# Side-chain swaps in a minibinder against a bacterial DNA repair protein

The target was a bacterial methylated-DNA--[protein]-cysteine S-methyltransferase: MSGTVFGAFYDVVRRIPAGSVSTYGQVARLAGMPRSARLVGYAMASCQDPTVPCHRVVDRFGGTKAAFDTFAPGTQRALLEAEGVAFRLDGTVDLEQCLWTPES

The starting design was a 78-residue minibinder: HESREDREEREAAAIQRAKVLATLMVDILLRPKREGGVYPEISRRLAKTFEEARESALKKFGDKIKGFLDEKKEQLAQ

Here is the predicted structure of the unmutated complex.
């Protein structure tokens, strides 16, 4: 039961616009819990609210997570590409182009 | 050793995650092109991904998810 903590992460994730991504570390920092990137990962994998765009969170290298691809390979990538996110040839998100830059 | 209640909760969570993913894919596929829709080739890849995920989820959860997935597929056909 970490609903309040997960809620803070989900609130940050809701701010990520289509066409951009964030990282687990960035979400943790913006939620005020900079040491909790692993917990953000659990929150994204546990997300049961389709209004929270959990697919827009990737690892620090732009890598997608297998949890999104349980039912079909490439699901997270397909969702992100459909929103305009650019991928590099090695299959990671182009963070230089697509990393979310939130306003303070 | 996982209890029966824990297994049922884990299955329900997995079904909900499948529903969330299907909803996201269908919502994007239905977005009008005038509102910043996707290129046709990207849309085709997402539609193929949705069908693969639908078949996999039907095999795994059967009737527990079939009504939901049938409704989503019908939305795309309209």
């Amino acid at each position: 039961m970490s609903g309040t903590v997960f809620g803070a992460f989900y609130d940050v994730v809701r701010r990520i616009p289509a066409g951009s991504v964030s990282t687990y570390g960035q979400v943790a920092r913006l939620a005020g819990m900079p040491r909790s990137a692993r917990l953000v990962g659990y929150a994204m994998a546990s997300c049961q609210d389709p209004t929270v765009p959990c697919h827009r969170v990737v690892d620090r290298f732009g890598g997608t997570k297998a949890a999104f691809d349980t039912f079909a390979p490439g699901t997270q990538r397909a969702l992100l590409e459909a929103e305009g996110v650019a991928f590099r040839l090695d299959g990671t998100v182009d963070l230089e182009q697509c990393l979310w830059t939130p306003e303070s | 050793h996982e209890s029966r209640e824990d297994r049922e909760e884990r299955e329900a969570a997995a079904i909900q995650r499948a529903k969330v993913l299907a909803t996201l894919m269908v919502d994007i596929l239905l977005r009008p092109k005038r509102e910043g829709g996707v290129y046709p080739e990207i849309s085709r890849r997402l539609a193929k991904t949705f069908e693969e995920a639908r078949e996999s989820a039907l095999k795994k959860f059967g009737d527990k998810i079939k009504g939901f997935l049938d409704e989503k597929k019908e939305q795309l056909a309209q």

The site spanned several of the target's loops and helices. Helix 1 of the binder ran past the target loop carrying Gln48, Pro50 and His55, while helix 2 lay against the target helix running from Thr75 to Glu83. Side chains from both binder helices gathered around Phe71, on another target loop.

All structures and binding effects described here were computed, and none was measured.

## Round 1: F61V

The F61V swap in helix 2 was predicted to destabilize the complex severely and was dropped. The binder's Phe61 had rested against the target's Phe71, and with valine there, the binder could not be placed reliably on the target. Valine is probably too short to replace that aromatic contact, though the uncertain structure leaves the details open.

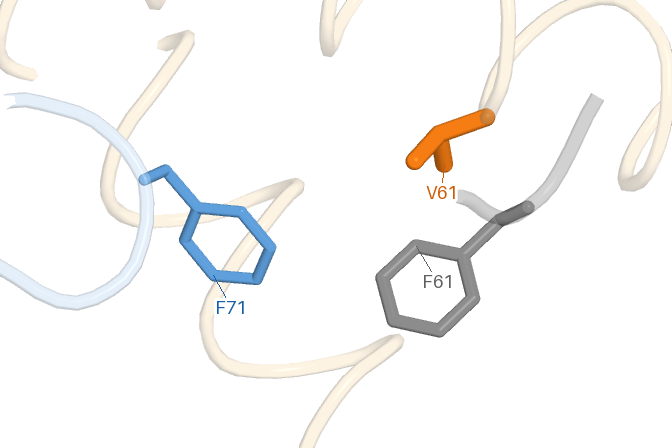
F61V laid onto the earlier design's pose near target Phe71, with the old side chain in gray, the new one in orange and the target in blue. In every panel, a dashed line is a polar contact in that particular model; the discussion ignores those that don't recur across predictions.

## Round 2: L24Y

With L24Y in helix 1, the design was expected to be a weaker binder, so the starting sequence stayed. Leucine had touched the target's His55. Tyrosine kept that contact, reached target Pro53 and Leu79, and hydrogen-bonded to the backbone of target Pro50.

Elsewhere, however, the binder's Val20, Ile28 and Phe61 lost contact with the target's Gln48, Glu83 and Phe71, respectively. Fitting the larger ring may have shifted the binder enough to outweigh the local gains.

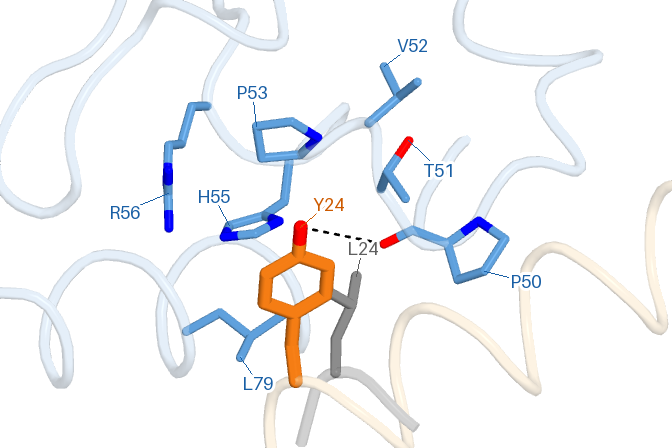
L24Y with target residues including Pro50, Pro53, His55 and Leu79.

## Round 3: Q16T

The predicted effect of Q16T, also in helix 1, was negative, and the swap was set aside. Glutamine had packed against the target's Gln48 and hydrogen-bonded to its backbone, whereas threonine kept only the packing. The missing bond need not be the cause: threonine branches at its beta carbon, right beside the backbone, and that shape tends to sit poorly in a helix.

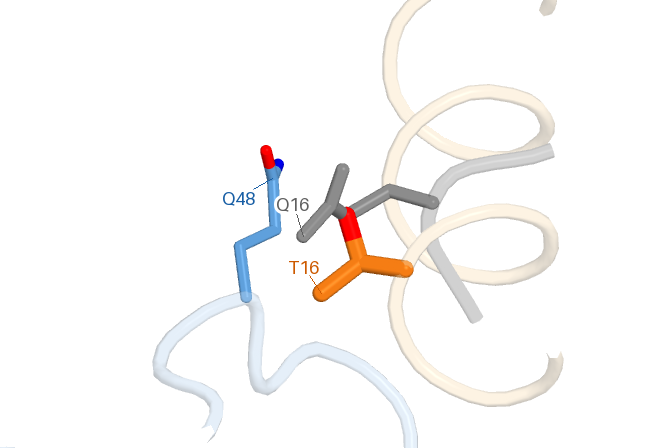
Q16T beside the target's Gln48.

## Round 4: I42A

I42A, in helix 2, was predicted to stabilize the complex greatly, making this the best design so far. Isoleucine had leaned on the target's Ala82, while alanine sat against neighboring Glu81. Helix 1 gained contacts too: binder Leu21 met target Phe71, binder Ile28 met target Leu79, and binder Arg31 formed a salt bridge with target Glu83.

One plausible reading is that isoleucine's bulk near the backbone had kept the binder from settling against the target helix. Alanine removes that bulk and also favors helical structure.

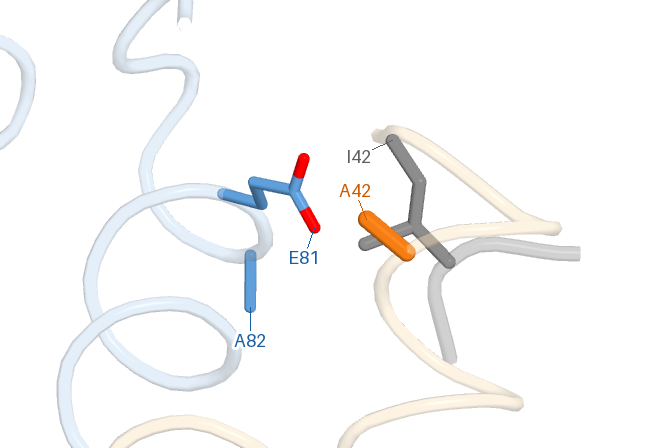
I42A next to target Glu81 and Ala82.

## Round 5: A13N

Adding A13N to the Ala42 design left predicted binding about the same. Alanine in this helix 1 position had only grazed the target's Gln48. Asparagine hydrogen-bonded to it, and binder Val20 gained contact with target Asp49. A hydrogen bond at the rim competes with water, which may explain the lack of benefit. The swap was not kept.

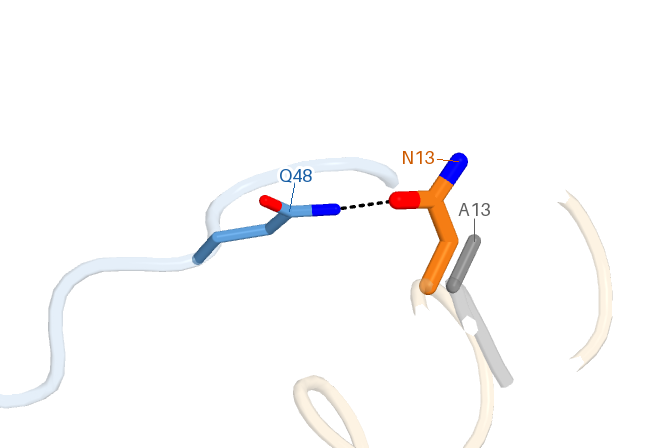
A13N near the target's Gln48.

## Round 6: E52K

The charge reversal E52K had an essentially neutral predicted effect and was not carried forward. Glu52, on the binder's helix 2, had been at the fringe of target Phe71, Ala72 and Pro73, and lysine only brushed the first two. With no charged partner among these residues, the sign of the charge probably mattered little.

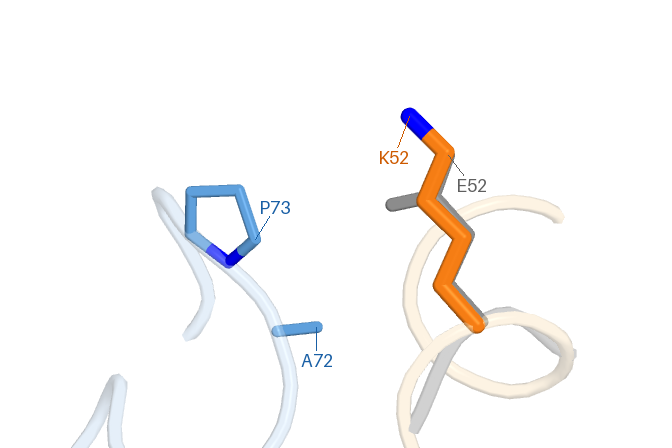
E52K alongside target Ala72 and Pro73.

## Round 7: F61W

F61W was expected to give a weaker binder, so phenylalanine stayed. Tryptophan still touched the target's Phe71, but the binder's Ala53 and Ala57 no longer did, and binder Ser56 lost its hydrogen bond to that residue's backbone. The larger ring may have pushed helix 2 away. Together with the valine result, this suggested that position 61 needed a side chain close to phenylalanine's size.

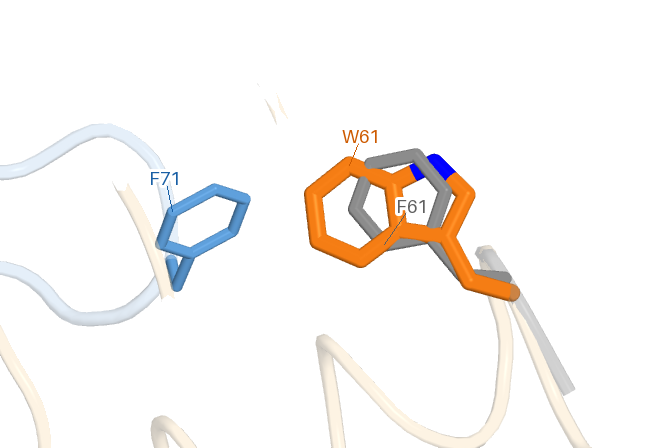
F61W beside the target's Phe71.

## Round 8: E52A

Predicted stability hardly moved with E52A, and the swap was left out. Like glutamate, alanine made only glancing contact with the target's Phe71 and Ala72, and it no longer grazed Pro73. Acidic, basic and small side chains had now fared alike, suggesting that binder position 52 contributed little to the interface.

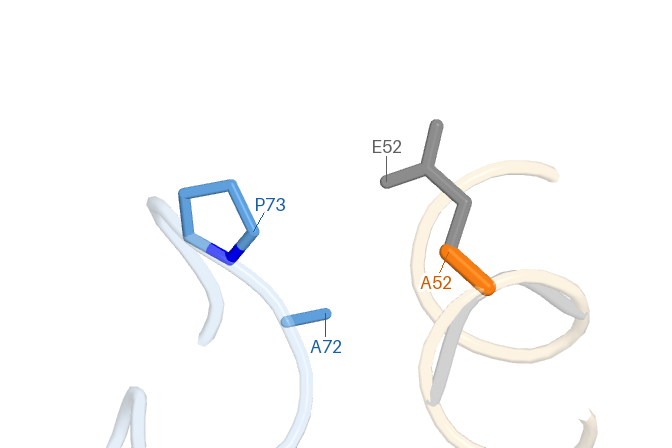
E52A near target Ala72 and Pro73.

## Round 9: I28W

For I28W in helix 1, the predicted effect was strongly negative, and isoleucine was retained. It had nestled against the target's Leu79, Ala82 and Glu83. Tryptophan kept only Glu83 of these and reached the target's Ala18 instead. Binder Leu21 also lost target Phe71, and the salt bridge from binder Arg31 to target Glu83 disappeared. The indole ring was probably too large for the space beside the target helix.

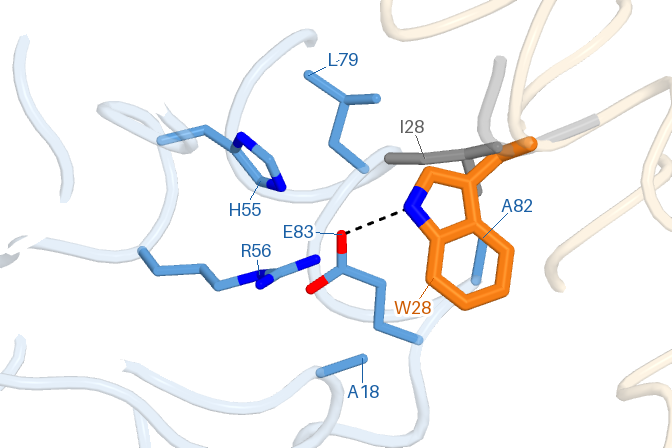
I28W among target residues including Ala18, Leu79, Ala82 and Glu83.

## Round 10: A13H

The A13H variant was expected to bind about as well as the best design so far and was not adopted. Where alanine had scarcely reached the target, histidine hydrogen-bonded to its Gln48 and touched its Ser46. Binder Arg17 also met target Ser46, while binder Leu21 lost target Phe71. As with asparagine, extra contact at this edge seemed to be worth little.

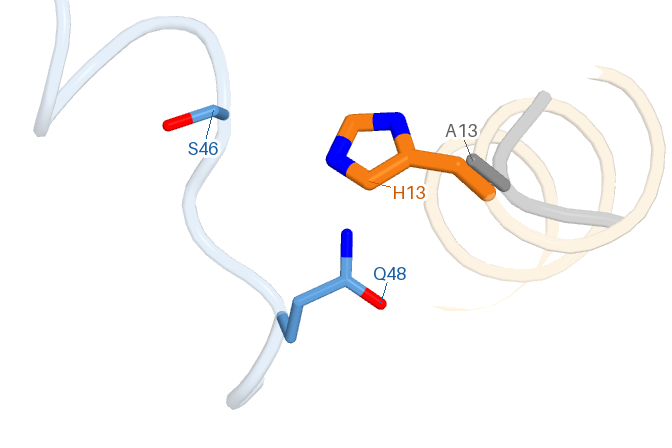
A13H with the target's Ser46 and Gln48.

## Round 11: R31N

R31N, near the end of helix 1, was predicted neither to stabilize nor to destabilize the complex, and arginine stayed. Asparagine made no lasting contact with the target. Arginine had formed a salt bridge with target Glu83, but it also lay close to the positive charge of target Arg56. Losing an attraction and a repulsion together may have roughly canceled out.

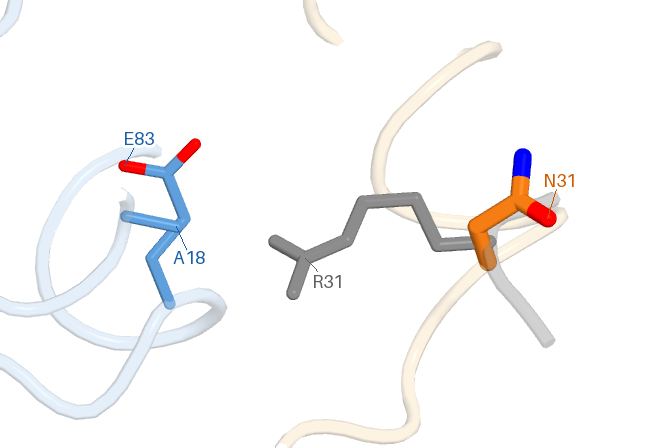
R31N near the target's Ala18 and Glu83.

## Round 12: L24Y

L24Y, this time made in the Ala42 design, had a positive predicted effect and gave the best design so far. Here leucine had only skimmed the target's Pro50, His55 and Leu79. Tyrosine packed against all of them, along with target Val52 and Pro53, and hydrogen-bonded to the backbone of target Val52 and Cys54. Binder Val20 also gained target Asp49, and binder Ala42 gained target Ala82.

Tyrosine seems to suit this loop by offering a flat ring to its prolines and a hydroxyl to its backbone. None of the contact losses from round 2 recurred. The two parent designs differed only by I42A, which presumably let the binder sit in a way that accommodated the ring.

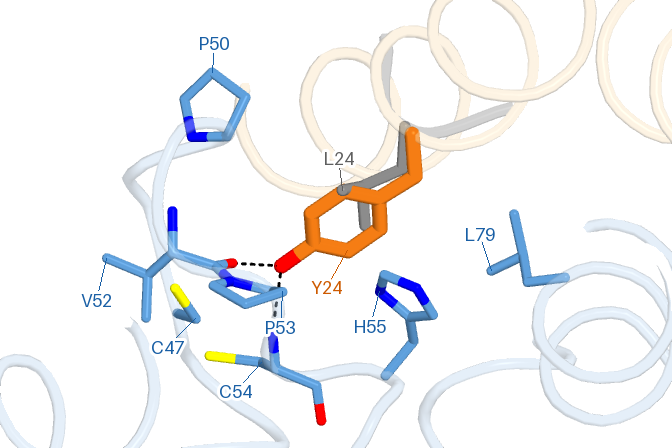
L24Y among target residues including Pro50, Val52, Pro53, Cys54, His55 and Leu79.

## Round 13: R31M

In the design carrying Tyr24 and Ala42, R31M made no appreciable difference to predicted binding and was not kept. Methionine packed against the target's Glu83 in place of the salt bridge, and it put no charge near target Arg56. Binder Ile28 also gained contact with target His55. The result again suggested that arginine's charge brought little net benefit here.

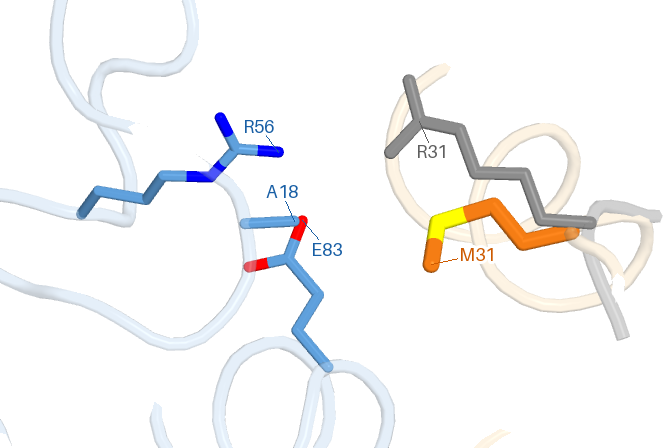
R31M with the target's Ala18, Arg56 and Glu83.

## Round 14: R17F

The predicted effect of R17F in helix 1 was neutral, so arginine remained. It had hydrogen-bonded to the backbone of the target's Met44, Ala45 and Cys47 while lying against target Ala45 and Phe68. Phenylalanine gave up those bonds but packed against target Ala45, Cys47, Ala67 and Phe68, and the backbone of binder Ala13 gained a hydrogen bond to target Gln48. Broader nonpolar contact may have made up for the lost polar interactions.

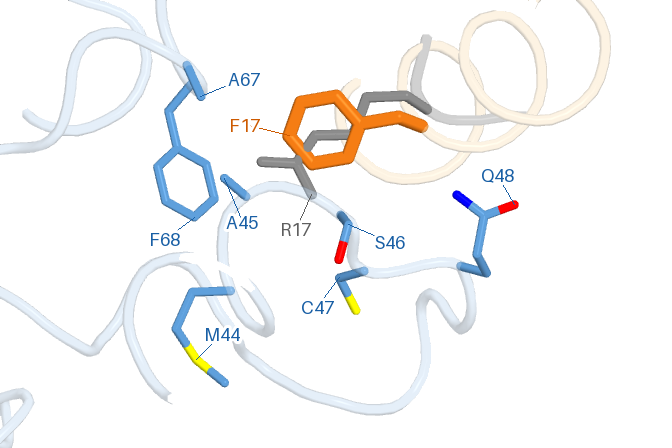
R17F surrounded by target residues including Met44, Ala45, Cys47, Ala67 and Phe68.

## Round 15: A42R

With A42R, the binder was expected to be neither stronger nor weaker, and alanine was kept. Arginine preserved the packing against target Glu81 and Ala82 and added a hydrogen bond to the Glu81 backbone. Meanwhile, binder Val20 lost target Asp49, and binder Tyr39 lost target Glu83.

Since such a long residue was tolerated, size alone probably did not explain round 4. Arginine is slim near the backbone and can bend away, whereas isoleucine's branch cannot.

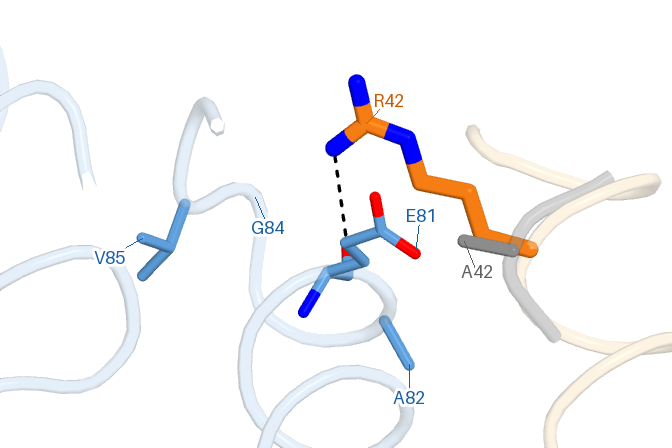
A42R beside target Glu81, Ala82, Gly84 and Val85.

## Round 16: P32N

P32N, at the end of helix 1, was predicted to stabilize the complex and joined Tyr24 and Ala42 in the best design so far. Proline had made no consistent contact with the target, while asparagine hydrogen-bonded to the backbone of target Ala82. Elsewhere, binder Arg17 lost its packing against target Phe68.

The new bond may explain the gain. Removing proline could also have relaxed the end of the binder helix, and this swap alone could not separate the two effects.

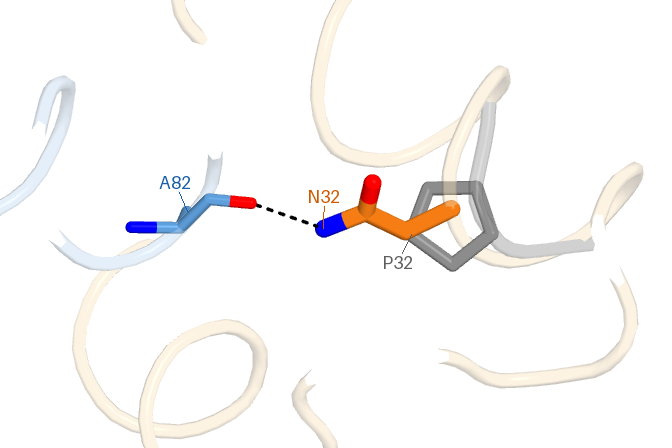
P32N next to the target's Ala82.

## Round 17: Q16A

Q16A left the predicted stability of the complex essentially unchanged and was not carried forward. Alanine still touched the target's Gln48 but could not make glutamine's hydrogen bond to its backbone, so that bond appeared dispensable. This made threonine's branched shape a likelier explanation for round 3, although the two swaps were made in different designs.

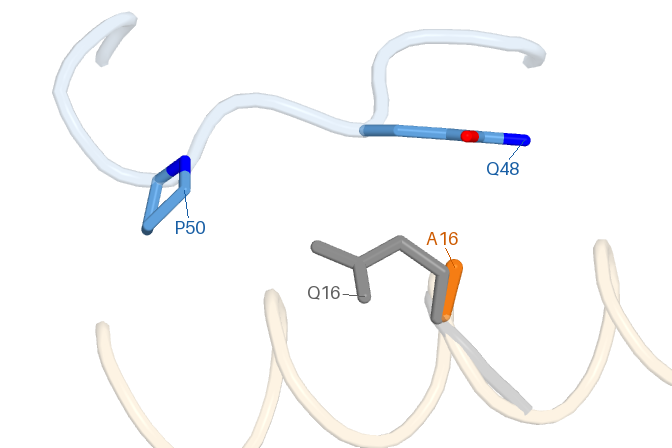
Q16A near target Gln48 and Pro50.

## The final design

The best design overall came from round 16 and combined L24Y, P32N and I42A. It was expected to be a much stronger binder than the starting design, and its interface was modelled with confidence.

Its sequence was: HESREDREEREAAAIQRAKVLATYMVDILLRNKREGGVYPEASRRLAKTFEEARESALKKFGDKIKGFLDEKKEQLAQ

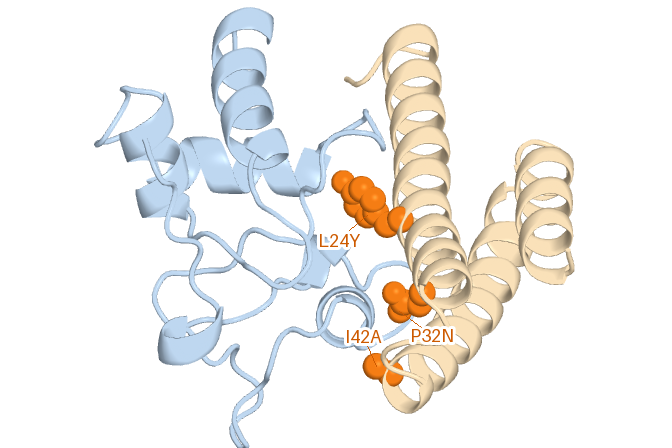
The whole final complex, with the target in pale blue, the binder in pale orange and the side chains changed by L24Y, P32N and I42A as orange spheres.

## What this target wants from a binder

The predictions favored a close fit around the target's Phe71, supplied by the binder's Phe61 together with its small Ala18, Ala53, Ser56 and Ala57. Along the target helix from Thr75 to Glu83, they favored a medium-sized hydrophobic residue, isoleucine, at binder position 28. Position 42 did well with alanine or arginine, neither branched near the backbone, and position 32 with an asparagine that could reach the target backbone. The binder's Met25, Leu46 and Thr49 also lined that helix, and its Arg45 paired with target Glu81, but these positions were never varied.

Against the target loop from Pro50 to His55, the preferred residue was tyrosine at binder position 24, provided Ile42 had been replaced. Binder positions 13, 17, 31 and 52 accepted every alternative tried, and position 16 took glutamine or alanine.

The choices to avoid, according to the predictions, were tryptophan at binder positions 28 and 61, valine at 61, and the beta-branched threonine at 16 and isoleucine at 42. An added hydrogen bond was no guarantee of stronger predicted binding, so each side chain is best judged by how the whole interface fits around it.